The target was ribosome-binding factor A from the Parcubacteria group.

Target sequence: MDEKRIQRIQNTIQNELGRIIQEEFDIPPKTLISITKVEISPDKQNANIYVSIFPDEKRDHTIDLLKKGAGYLKSFLEKRIRMHPIPKLHFTYDKTIAQTSRVYALMKHRDTKKSNA

Starting nanobody, numbered sequentially along its chain: QVQLQESGGGLVQAGGSLRLSCAASGSTFGIHLMGWYRQAPGKEREFVAGISRFGRINYADSVKGRFTISRDNDTVYLQMNSLKPEDTAVYYCAASDTVLLNSFRRFQYWGQGTQVTVSS

In silico complex, binder last:
């Protein structure tokens, strides 16, 4: 029960925070941001928000801006989720997911072109 | 510490134009949002226009199509065309270090204001 509840909360934060970022965050030009994972601390006071940022040269600047906006993003999340209290948000980039997704996307494009011939 | 200095206000006939400028000093490290508010006598201060460091813009409905906000680093401009007597107000430059678009209405720093008077 507690493990399933924690996973449900993590999924809800991921979905709602992802939407809030697209709607409210001043995303740098030509930059894609996705939340790949949310991990809530055992005491439920902190959440690690793992993000994928493309392209890589936008990563550090975008993470810094997300950290600057974390308190405001939390306040938007508080309006959407009945969780008391909403954990403090800690943004960390997910280099493993970004690299894997980029390589996989390139491989899928090549395979799709060959199979259509 | 951020200081904002407006210029460009004055008296203009209805249908005319003015260009307001606002320069921020000591500011390049912190300011993300800049914008304009106005306050007519006996009325509450109202949002006019805002622009982010990345060039995202928001206008109040009452000025869309007539006013244009633009920005060059830490200087923001408001080109006001087709001015009406109801545009008469003190115009305030505003700035904030927040990176959220909805925060265009939550500015931390304010200028002293510049009077714009539109005669009929």

All structures and binding outcomes described here were computed, and none was measured.

The first round introduced Phe29Thr in the nanobody's CDR1, with Phe54Trp and Arg56Gly in CDR2. The starting design, which served as the template, could not be placed reliably on the target, so the old residues had no known partners. The variant was inferior by the score and was set aside. It too lacked a dependable pose, leaving no contacts to explain the decline.

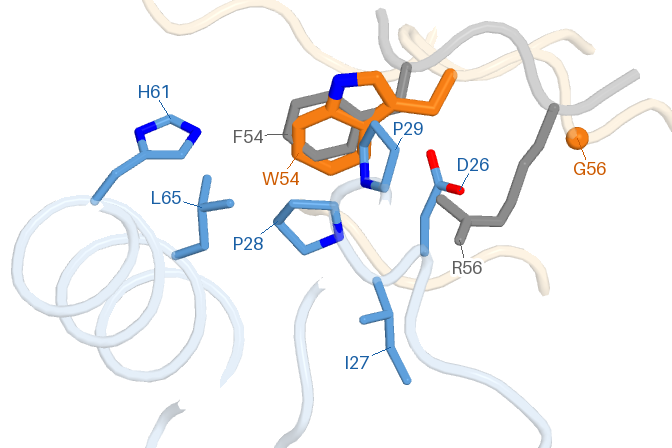
Phe54Trp and Arg56Gly are shown with target Asp26 to Pro29, His61 and Leu65, with old side chains in gray, new ones in orange and target residues in blue. Dashes in these pictures mark polar contacts in a single prediction; the description keeps to bonds found in a majority of the models.

Round two combined Phe54Tyr with Thr98Ser and Leu101Thr in CDR3, again replacing residues without assignable contacts. By the score, the variant was essentially level with the template, which was retained. Its position on the target remained uncertain.

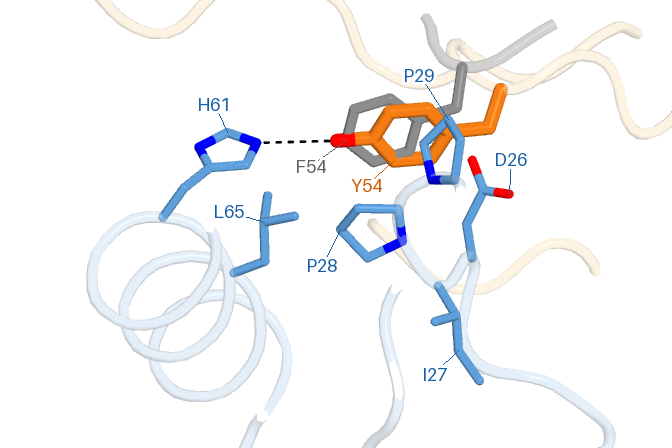
Phe54Tyr is shown with target Asp26 to Pro29, His61 and Leu65.

Round three tried Phe54Tyr with Leu33Thr in CDR1 and Val99Pro in CDR3, none of the old residues having an established partner. This design was expected to be a stronger binder and became the template. A defined interface emerged, in which Tyr54 lay against the target's Asp26, Ile27, Pro28 and Pro29 and hydrogen-bonded to its His61. Pro99 nestled against target Phe25, Leu65, Lys68 and Gly69 and formed a main-chain hydrogen bond with Asp26, while Thr33 made no lasting contact. An aromatic ring suits a proline-rich loop, and Pro99 may have stiffened CDR3, but no single mutation could be credited.

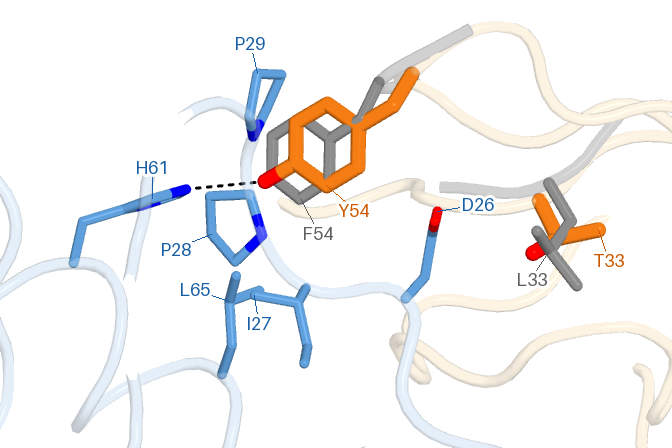
Phe54Tyr and Leu33Thr are shown with target Asp26 to Pro29, His61 and Leu65.

Phe29Tyr, Tyr54Val and Pro99Ile made up round four. The binder's Phe29 had no persistent partner, whereas Tyr54 covered the target's Asp26 to Pro29 loop and Pro99 met its Phe25 and adjacent helix. The variant was far inferior by the score and was dropped. No reliable pose survived, plausibly because two central contacts had been altered at once.

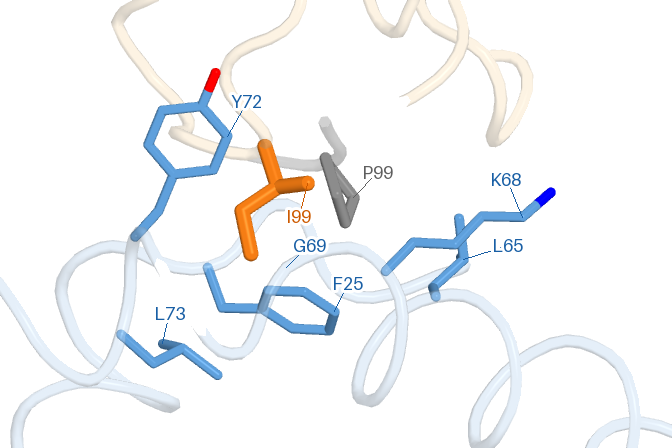
Pro99Ile is shown with target Phe25, Leu65, Lys68, Gly69, Tyr72 and Leu73.

Round five made only Tyr54Leu, replacing the ring that rested on the target loop and hydrogen-bonded to His61. A much weaker binder was predicted, and the template stood. This one mutation was enough to leave the complex undefined. Leucine is hydrophobic but has neither a flat face nor a hydroxyl, suggesting that the site required more than nonpolar bulk.

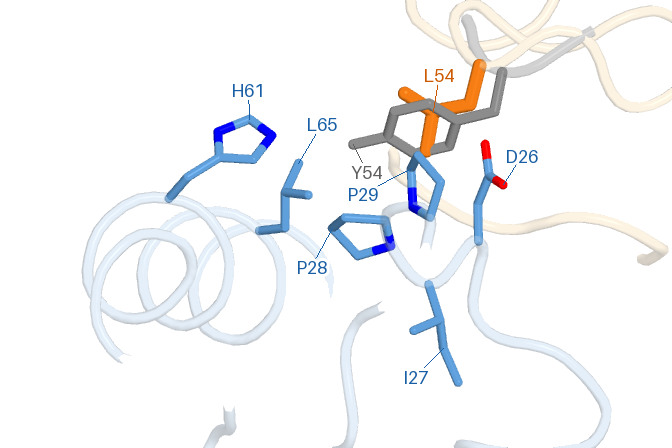
Tyr54Leu is shown with target Asp26 to Pro29, His61 and Leu65.

In round six, Leu100Gly removed a CDR3 side chain that leaned on target Phe25, Tyr72 and Phe76. The result was superior by the score and became the template. Gly100 only grazed target Glu24, Asp26 and Tyr72, but the backbone of binder Asn102 gained a hydrogen bond to Tyr72. Glycine's small size and conformational freedom may have let the loop settle more favorably, outweighing the lost hydrophobic contact.

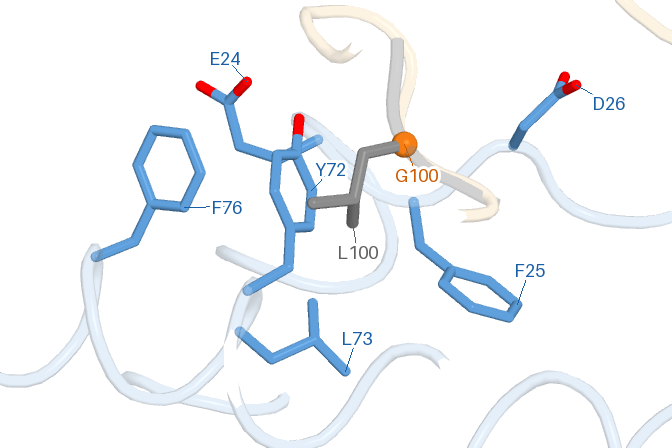
Leu100Gly is shown with target Glu24, Phe25, Asp26, Tyr72, Leu73 and Phe76.

Round seven brought together Ser52Thr in CDR2, Pro99Val and Leu101Arg. Ser52 had hydrogen-bonded to target Asp26, Pro99 had occupied the site beside Phe25, and Leu101 had touched Glu24 and Asp26, with a main-chain hydrogen bond to Glu24. The variant was expected to be a far weaker binder and was not kept. Thr52 and Arg101 preserved the old contacts, with Thr52 fitting against Asp26 and Arg101 also bonding to the backbone of target Gln22. Val99, however, no longer reached Lys68 or Gly69, and binder Asn102 lost its hydrogen bonds to Glu24 and Tyr72. A disturbance of CDR3 therefore seemed the likeliest cause.

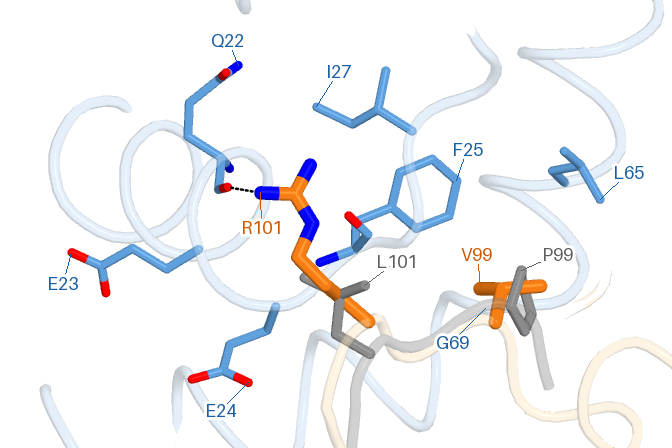
Leu101Arg and Pro99Val are shown with target Gln22 to Phe25, Ile27, Leu65 and Gly69.

Round eight paired Tyr54Asn with Arg56Ile. Tyr54 now touched target Leu65 as well as the loop and His61, while Arg56 formed a salt bridge with Asp26 and a hydrogen bond to the Ile27 backbone. By the score the pair was greatly inferior, and the template was unchanged. The binder could no longer be positioned with confidence, probably because asparagine lacked the ring's surface and isoleucine could supply neither polar interaction.

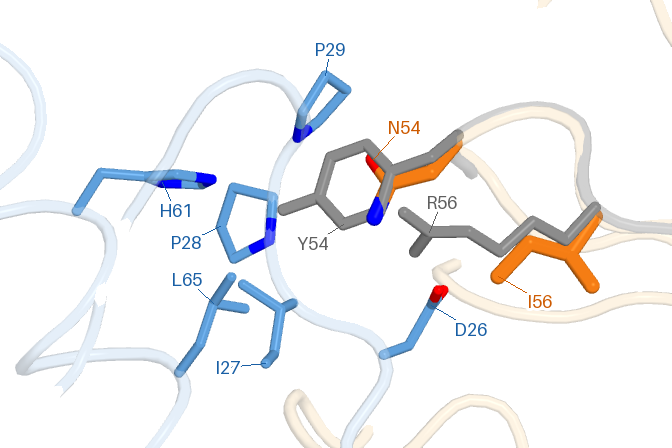
Tyr54Asn and Arg56Ile, laid onto the template's pose, are shown with target Asp26 to Pro29, His61 and Leu65.

Tyr54Asn returned in round nine alongside Ser52Asn, altering both the ring on the target loop and the hydroxyl bonded to Asp26. This variant was also expected to be a much weaker binder and was discarded. Its pose was unresolved even with Arg56 intact. Loss of the tyrosine could have sufficed, so the effect of Asn52 remained unknown.

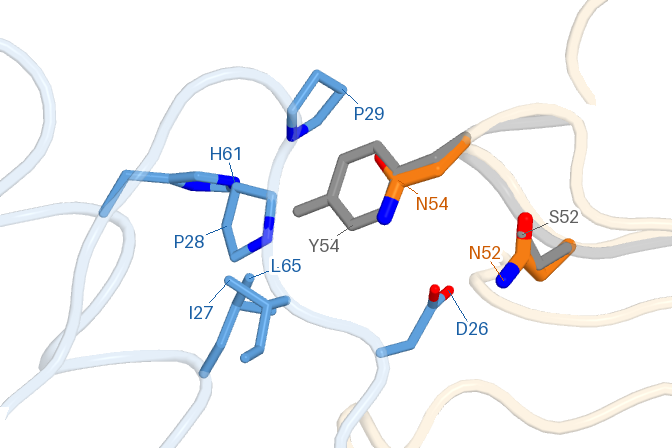
Tyr54Asn and Ser52Asn, laid onto the template's pose, are shown with target Asp26 to Pro29, His61 and Leu65.

Round ten combined Ser52Thr, Thr98Ser and Asn102Arg. In the template, Ser52 bonded to target Asp26, Thr98 rested against Tyr72, and Asn102 hydrogen-bonded to Glu24 and, through its backbone, to Tyr72. The combination proved superior by the score and was carried forward. Thr52 kept its hydrogen bond and fitted more closely against Asp26, while Ser98 only brushed Tyr72. Arg102 retained the backbone bond, formed a salt bridge with Glu24 and lay along Tyr72 and Phe76. A long, positively charged side chain suits such an acidic and aromatic patch, although its contribution was not isolated.

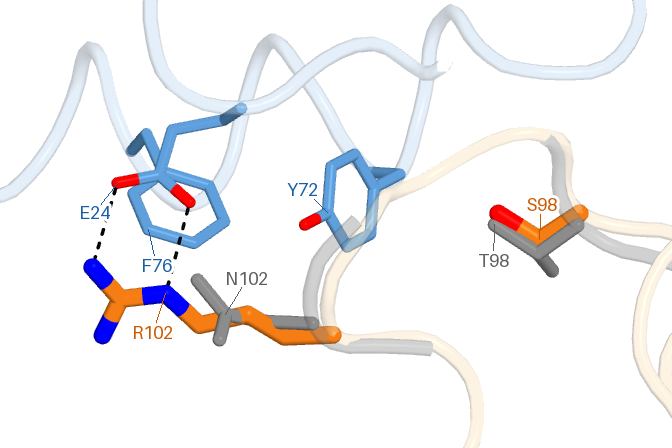
Asn102Arg and Thr98Ser are shown with target Glu24, Tyr72 and Phe76.

Round eleven tested Ser103Gly, at a CDR3 residue in marginal contact with target Tyr72. The prediction was for a weaker binder, so serine stayed. Gly103 made the same faint contact, and the interface offered no explanation; added loop flexibility was one possibility.

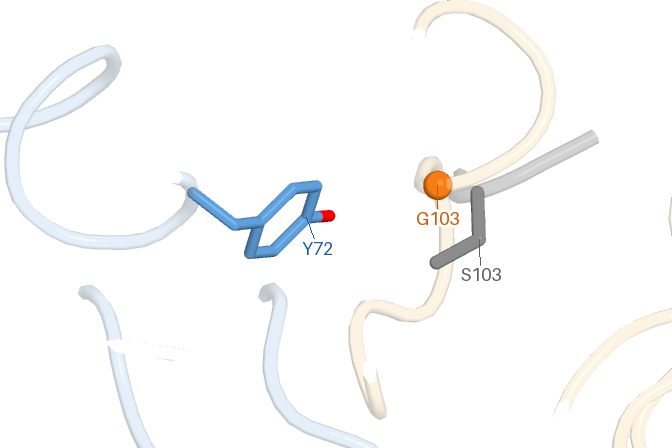
Ser103Gly is shown with target Tyr72.

In round twelve, Gly30Ser in CDR1 and Arg106Asn in CDR3 replaced two residues that did not consistently reach the target. The design was expected to be a stronger binder and took over as the template. Ser30 lightly touched target Lys68, and Asn106 remained out of contact. So small a difference did not account for the gain, which could not be assigned to either mutation.

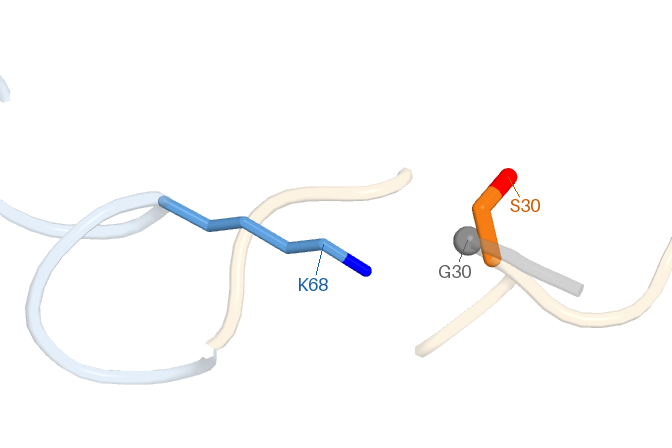
Gly30Ser is shown with target Lys68.

Phe104Leu, in round thirteen, changed another CDR3 residue with no stable target partner. The variant was far inferior by the score, and phenylalanine was retained. Leu104 made no lasting contact either, so the cause was presumably indirect, perhaps a loss of support for the loop within the nanobody.

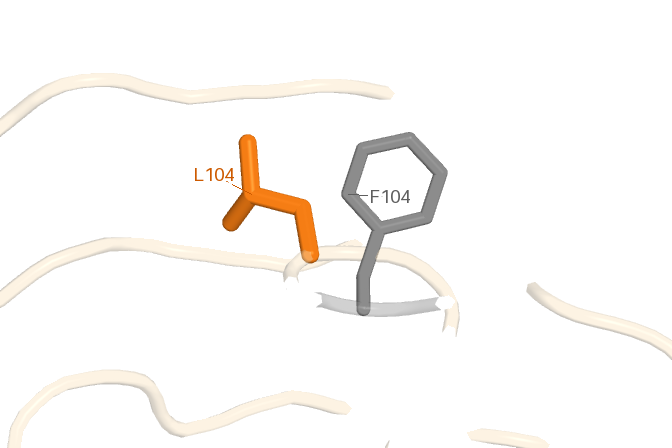
Phe104Leu is shown, with no target residue close enough to be drawn.

Round fourteen joined Pro99Val to Arg102Asp. Pro99 had sat against target Phe25, Leu65, Lys68 and Gly69, and Arg102 had engaged Glu24, Tyr72 and Phe76. A far weaker binder was expected, and the template remained. No trustworthy pose was obtained. Aspartate would probably repel Glu24, and valine lacks proline's backbone constraint, so either could have contributed.

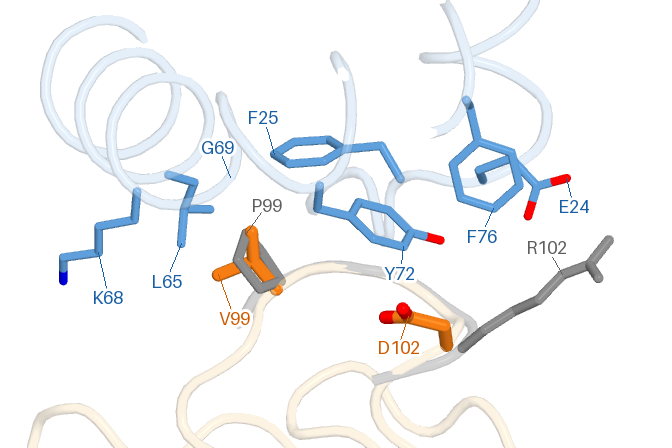
Pro99Val and Arg102Asp are shown with target Glu24, Phe25, Leu65, Lys68, Gly69, Tyr72 and Phe76.

Round fifteen made Asp97Glu and Ser103Gly in CDR3, where the old residues skimmed target Lys68 and Tyr72, respectively. The variant was markedly inferior by the score and was not adopted. Neither new residue maintained contact, but such slight losses hardly explained the decline. Ser103Gly had been unfavorable alone in an earlier template, and Glu97 may have further unsettled the loop.

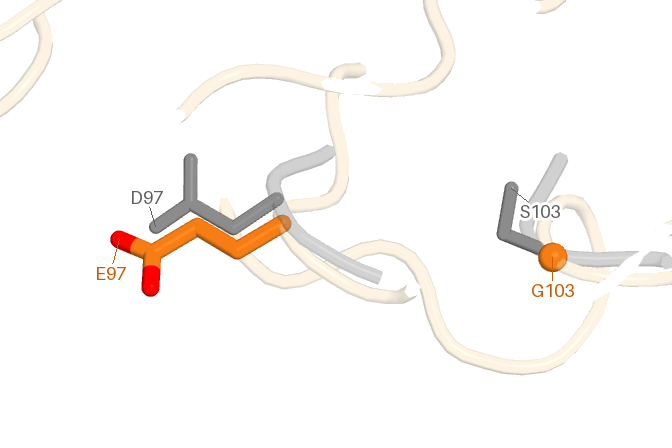
Asp97Glu and Ser103Gly are shown, with no target residue close enough to be drawn.

Round sixteen introduced Tyr54Ser and Gly100Asn. Tyr54 had spanned the target loop, His61 and Leu65, while Gly100 had lightly touched Glu24 and Tyr72. The variant was predicted to be a much weaker binder, leaving the template in place. Its pose was indeterminate. Serine's hydroxyl was probably too close to the backbone to stand in for tyrosine's, and asparagine may have crowded CDR3.

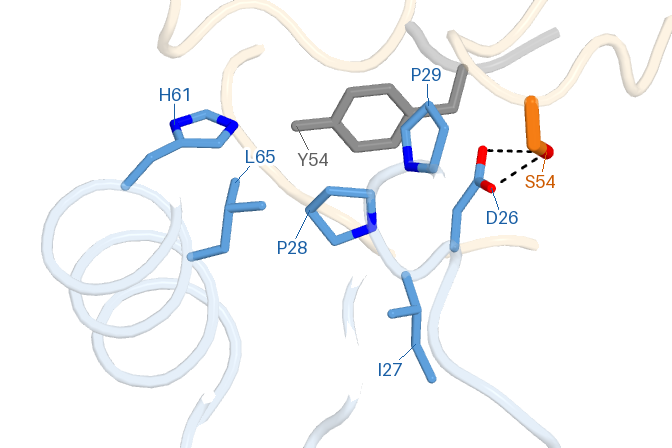
Tyr54Ser is shown with target Asp26 to Pro29, His61 and Leu65.

The best design was that of round twelve, carrying Gly30Ser, Leu33Thr, Ser52Thr, Phe54Tyr, Thr98Ser, Val99Pro, Leu100Gly, Asn102Arg and Arg106Asn. It had a confidently modelled interface and was expected to be a far stronger binder than the starting nanobody.

Final sequence: QVQLQESGGGLVQAGGSLRLSCAASGSTFSIHTMGWYRQAPGKEREFVAGITRYGRINYADSVKGRFTISRDNDTVYLQMNSLKPEDTAVYYCAASDSPGLRSFRNFQYWGQGTQVTVSS

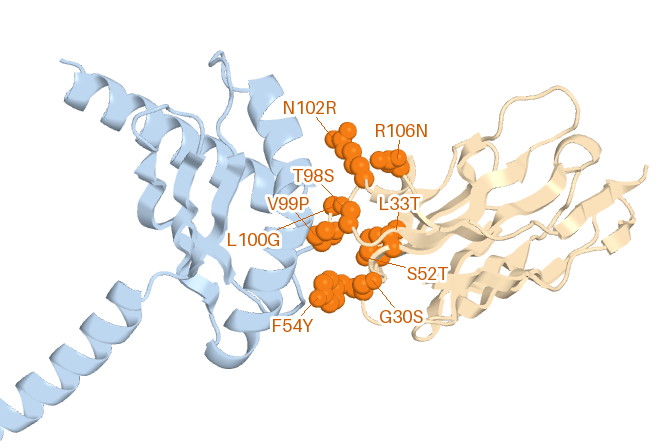
The final complex is shown with the target in pale blue, the binder in pale orange and side chains differing from the start as orange spheres.

The predictions favored a binder that gripped the target's Glu24 to Pro29 segment and the neighboring helical surface. Target Asp26 was the polar hub, hydrogen-bonded by binder His32 and Thr52 and paired with the positive charge of Arg56. Binder position 54 called for tyrosine, with its ring against the loop and a hydrogen bond to His61. In CDR3, the preferred arrangement placed rigid Pro99 against target Phe25 and Leu65, followed by small Gly100, then Leu101 with backbone bonds to Glu24 and Tyr72, and long, cationic Arg102 across Glu24, Tyr72 and Phe76.

The predictions argued against nonaromatic residues at binder position 54 and, from combined mutations only, against branched side chains at 99, loss of Arg56 or an acidic residue at 102. They also favored keeping Ser103 and Phe104, whose replacement was costly even though they made little or no contact with the target.